Engineer: The target is rubrerythrin from Clostridium: MYTVIDLIDKLIEIDRSSEEYYLKISKDDKLKEKIRILTKALAKKDRRHIDSYLEIKSKIQESEDVEVDFFTYDKAVKLIYEFTGLRKKEEFSLGIREFVLDALEFEKESLALVLRIRGLLVNSQADTYKENYKILTSIVELEKSHVKDIEGLKEYIN

The starting minibinder is: SEAKRLLKEVHALFSKFYKMLFGLLDKEAVKEYLKEVEKVKKKVKKLYDKYKKGGGKLSEDELEELEFALEDLEDMEKDIKKVLKEEQNQ

Analyst: All structures and outcomes here are computed predictions rather than measurements, and real binding may differ.

Engineer: Does F68Y make the binder less effective at binding the target?

Analyst: No, it is predicted to be more effective. In the binder's third helix, F68 has no stable contact, whereas the tyrosine rests against target R48. Its hydroxyl may suit this charged surface better than a bare ring. Binder E71 also gains a salt bridge to R48, while binder Y18 loses target A41. This mutant becomes the working design.

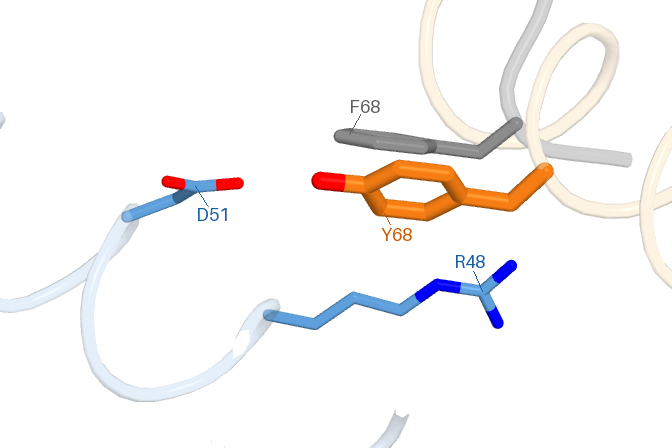
F68Y beside target R48 and D51, with the old side chain gray, the new one orange and target residues blue. Throughout, dashed lines are the polar contacts of just the one model drawn; some don't hold up in repeat predictions, and the text doesn't count them.

Engineer: My colleague thinks F22I with G23Y binds more poorly than the working design. Is that true?

Analyst: Yes, far more poorly in the prediction. Binder F22, in the first helix, lies against target I96 and I157, and the loop residue G23 grazes target K34. The mutant cannot be placed reliably. Losing either the ring or glycine's flexibility could be responsible.

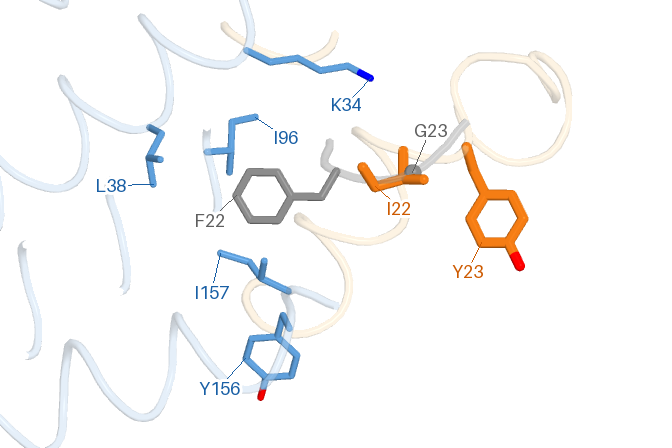
F22I and G23Y overlaid on the earlier pose, near target K34, I96 and I157.

Engineer: Is Y18E an improvement or a regression?

Analyst: A large predicted regression. Y18, in the binder's first helix, covers target L153 and Y156, and with glutamate no convincing complex emerges. A charge is probably a poor substitute for a ring on this hydrophobic patch.

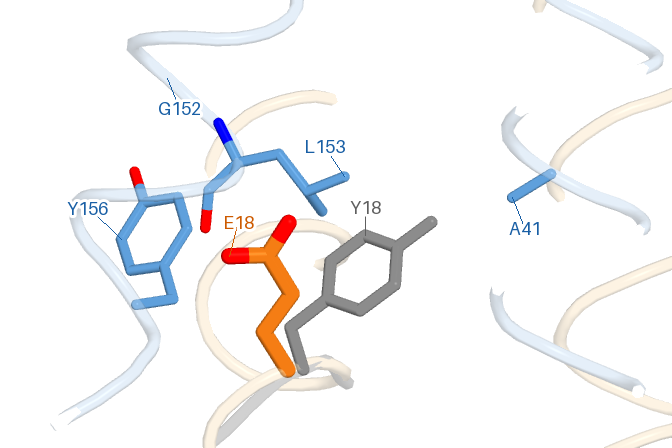
Y18E overlaid on the earlier pose, near target A41, L153 and Y156.

Engineer: How does D79L look for binding?

Analyst: Poor; modelled binding deteriorates sharply. In the third helix, binder D79 touches target I37 and forms a salt bridge with target K40. Leucine might suit I37 but cannot pair with lysine, which may be why the binder's placement becomes uncertain.

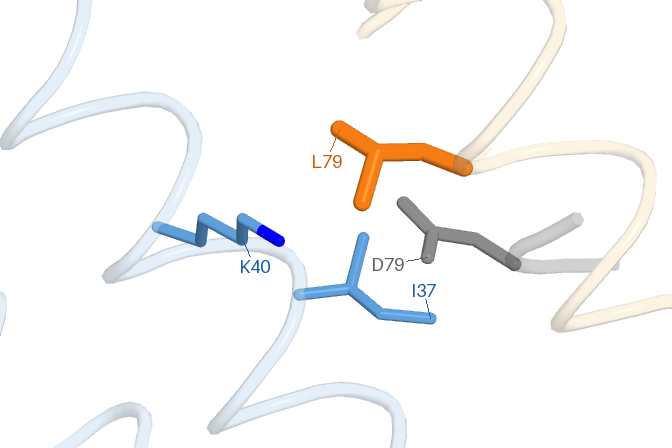
D79L with target I37 and K40.

Engineer: Quick check on F22V with D79L: gain, loss, or wash?

Analyst: A heavy predicted loss, with no dependable binding arrangement. The changes remove the ring against target I96 and I157 and the acid facing target K40. D79L alone is already very damaging, so valine's own effect is unknown.

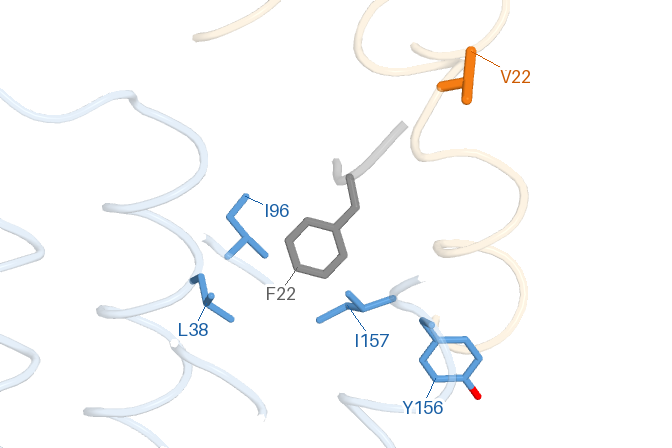
F22V overlaid on the earlier pose, near target L38, I96 and I157.

Engineer: Gain, loss or no change from E71Q?

Analyst: A large computed loss. Glutamine resembles binder E71 in size but lacks the charge for its salt bridge from the third helix to target R48. The complex becomes uncertain, suggesting that this pairing matters.

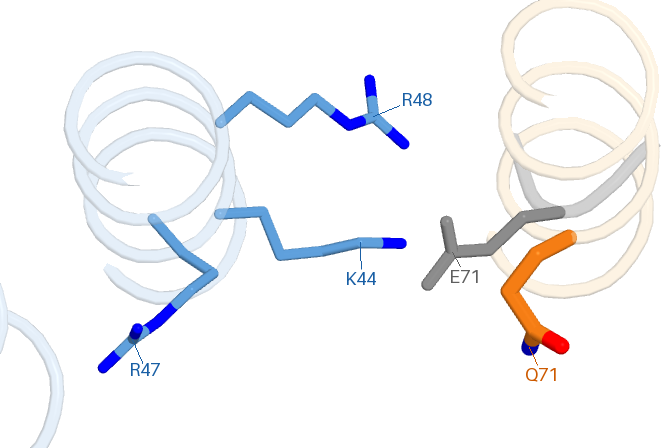
E71Q with target K44, R47 and R48.

Engineer: Does E71R make the binder less effective?

Analyst: Yes, it is expected to be less effective. Arginine gives up the bridge to target R48 and finds no lasting partner. Binder Y68 also leaves R48, and first-helix contacts shift. Both substitutions point to a preference for an acid, though the contacts don't explain why reversing the charge costs less than removing it.

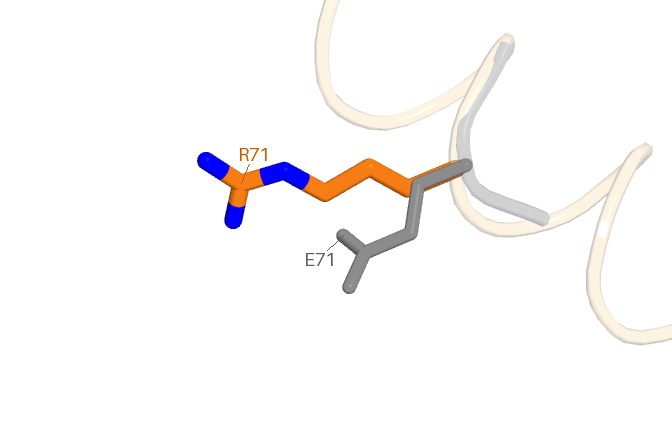
E71R, with the old binder overlaid on the new pose.

Engineer: My colleague expects weaker binding from E64K with E67K. Do you agree?

Analyst: No, predicted binding is stronger. Both sit in the third helix. Binder E64 lies near the like-charged target E55, and lysine turns that likely repulsion into a salt bridge. Position 67 has no stable contact either way. The bridge is a plausible cause, but neither change appears alone. Both enter the working design.

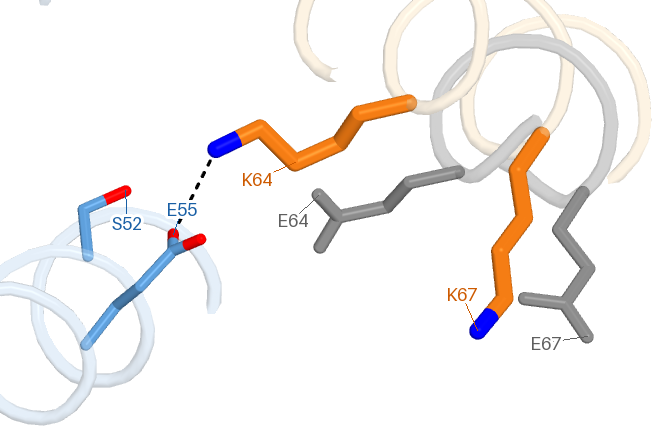
E64K and E67K with target S52 and E55.

Engineer: Is F14L an improvement or a regression?

Analyst: A predicted improvement, so it joins the working design. Neither side chain at this first-helix position holds a target contact, although binder E71 now leans on target K44. Leucine may let the helices settle differently, but no direct contact explains the gain.

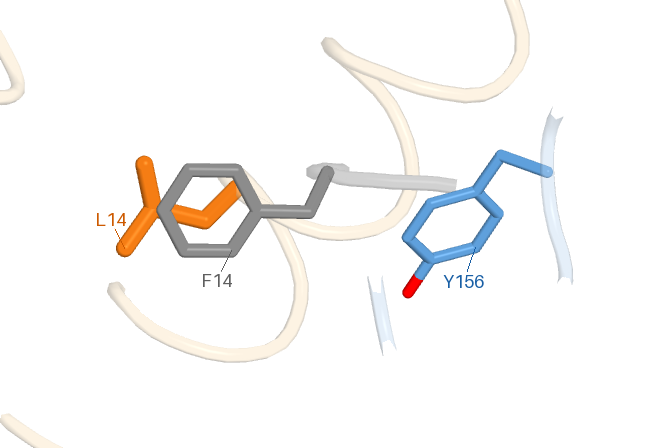
F14L with target Y156.

Engineer: How does V37I with E77K look?

Analyst: Unremarkable, with modelled binding about the same. Binder positions 37 and 77, in the second and third helices, engage the target neither before nor after. Binder K82 approaches the like-charged target K40 without evident cost. Neither change is kept.

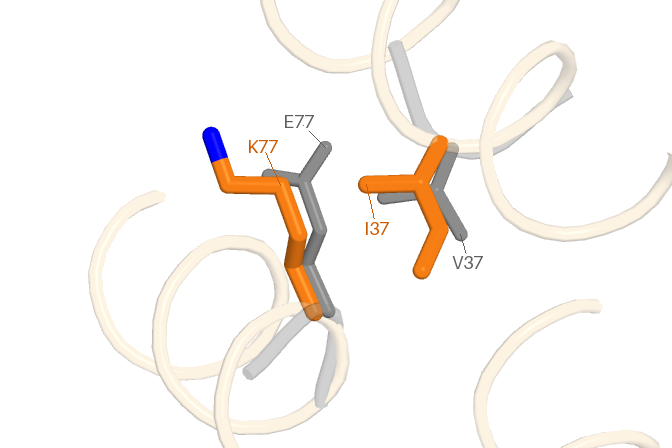
V37I and E77K, with no target residue close enough to draw.

Engineer: Quick check on F22Y: gain, loss, or wash?

Analyst: A predicted loss. Tyrosine keeps target I96 and I157, trades contact with Y156 for K34, and hydrogen-bonds to the target backbone at K34 and L38. Meanwhile, binder G23 and E86 lose their hydrogen bonds to target K34 and E33, respectively. Accommodating the hydroxyl seems to disturb more than it adds.

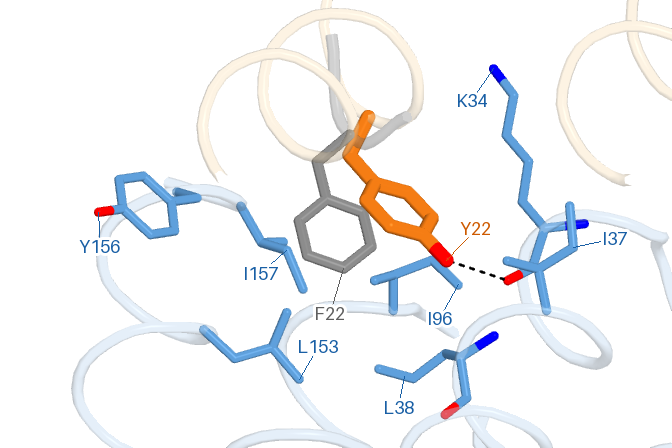
F22Y among target K34, L38, I96, Y156 and I157.

Engineer: Gain, loss or no change from K31E with V83S?

Analyst: A computed loss. Binder V83, in the third helix, nestles against target E33 and K34, and serine loses both. Binder S15 also leaves target Y156, and the G23 and E86 hydrogen bonds disappear. Position 31, in the second helix, has no stable contact either way, so serine is the likelier cause, though unproven.

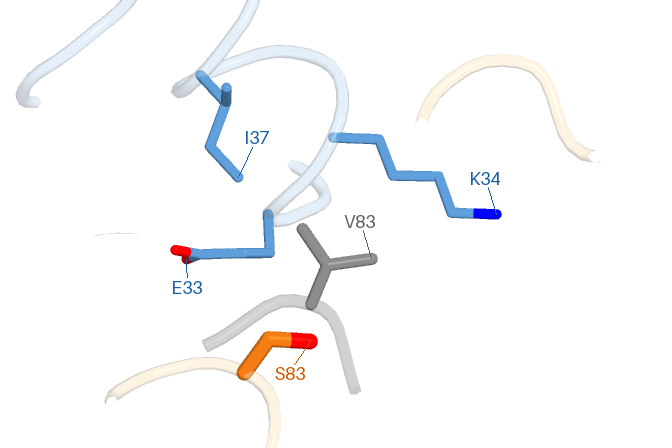
V83S with target E33, K34 and I37.

Engineer: Does M20Y with V37I make the binder less effective?

Analyst: No, it is predicted to be about equally effective. Unlike methionine, Y20 in the first helix touches target K34 and makes a backbone hydrogen bond to it. Binder L21 and G23 lose theirs to that residue, so the effects may cancel. Binder position 37 still has no partner, and the working design stays.

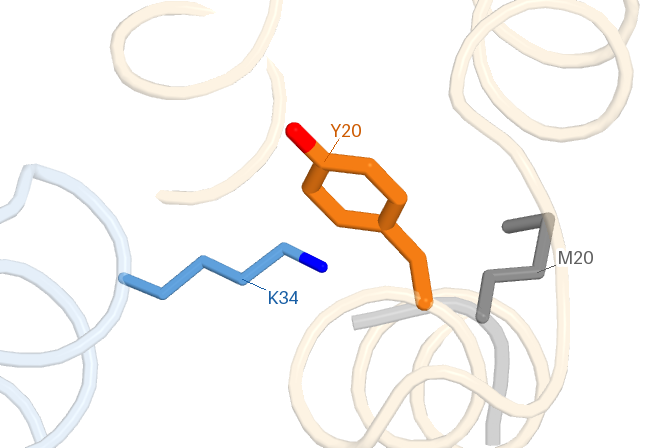
M20Y with target K34.

Engineer: My colleague suspects L21W with Y68F binds more poorly. Is that so?

Analyst: Yes, by a wide predicted margin. In the first helix, tryptophan keeps target I37 and reaches E33, but loses leucine's packing and backbone hydrogen bond with K34. Binder F68 retains target R48 but lacks the hydrogen bond that Y68 now makes to target D51. Binder K82 and V83 also leave target E33. Added bulk and the missing hydroxyl could both contribute.

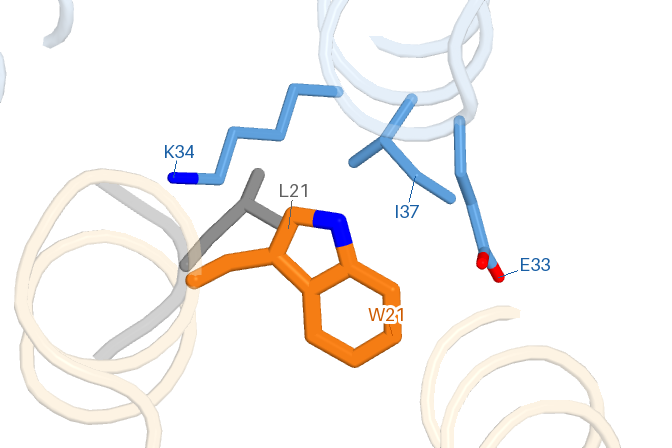
L21W with target E33, K34 and I37.

Engineer: Is V83S with Q88K an improvement or a regression?

Analyst: A predicted regression. Serine again loses target E33 and K34, and binder L21 and G23 lose their backbone hydrogen bonds to K34. Position 88, late in the third helix, has no lasting contact either way. Both mutants containing V83S suffer, which suggests valine's packing matters, although the change never appears alone.

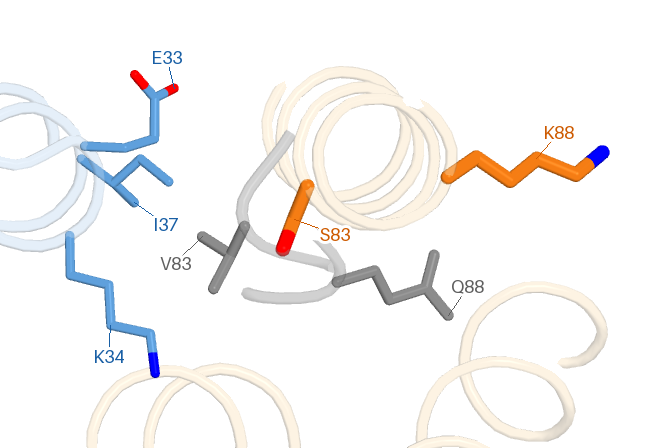
V83S and Q88K with target E33, K34 and I37.

Engineer: Which design is best overall?

Analyst: The one carrying F14L, E64K, E67K and F68Y. It is predicted to bind far better than the start, with a confidently modelled interface. Its sequence is: SEAKRLLKEVHALLSKFYKMLFGLLDKEAVKEYLKEVEKVKKKVKKLYDKYKKGGGKLSEDELKELKYALEDLEDMEKDIKKVLKEEQNQ

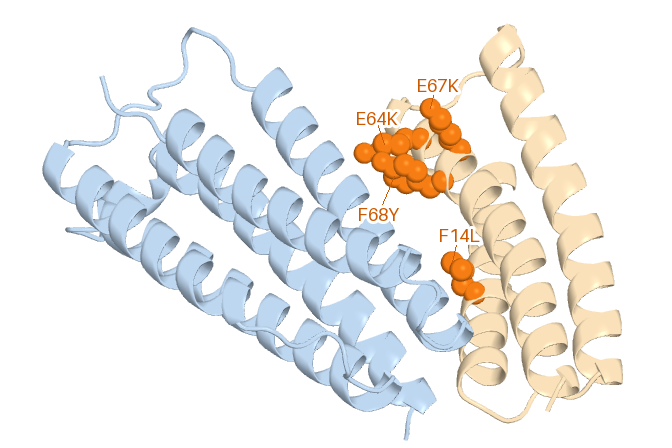
The final complex, with the target pale blue, the binder pale orange and the changed side chains as orange spheres.

Engineer: What does this target want from a binder?

Analyst: The predictions favor a hydrophobic first helix, with aromatic Y18 and F22 over the patch formed by target I96, L153, Y156 and I157, and L21 against target K34 and I37. Leucine is preferred to phenylalanine at binder position 14, apparently indirectly.

Along the third helix, they favor complementary charges: binder E71, D72, D75 and D79 facing target K40, K44 and R48, and binder K64 facing target E55. Binder Y68 suits target R48 and D51, and nonpolar V83 appears to suit target E33 and K34.

They disfavor removing the acids at binder positions 71 and 79, putting an acid at 18, or adding a hydroxyl at 22. On the weaker evidence of paired changes, also avoid smaller branched side chains at 22, tryptophan at 21 and serine at 83.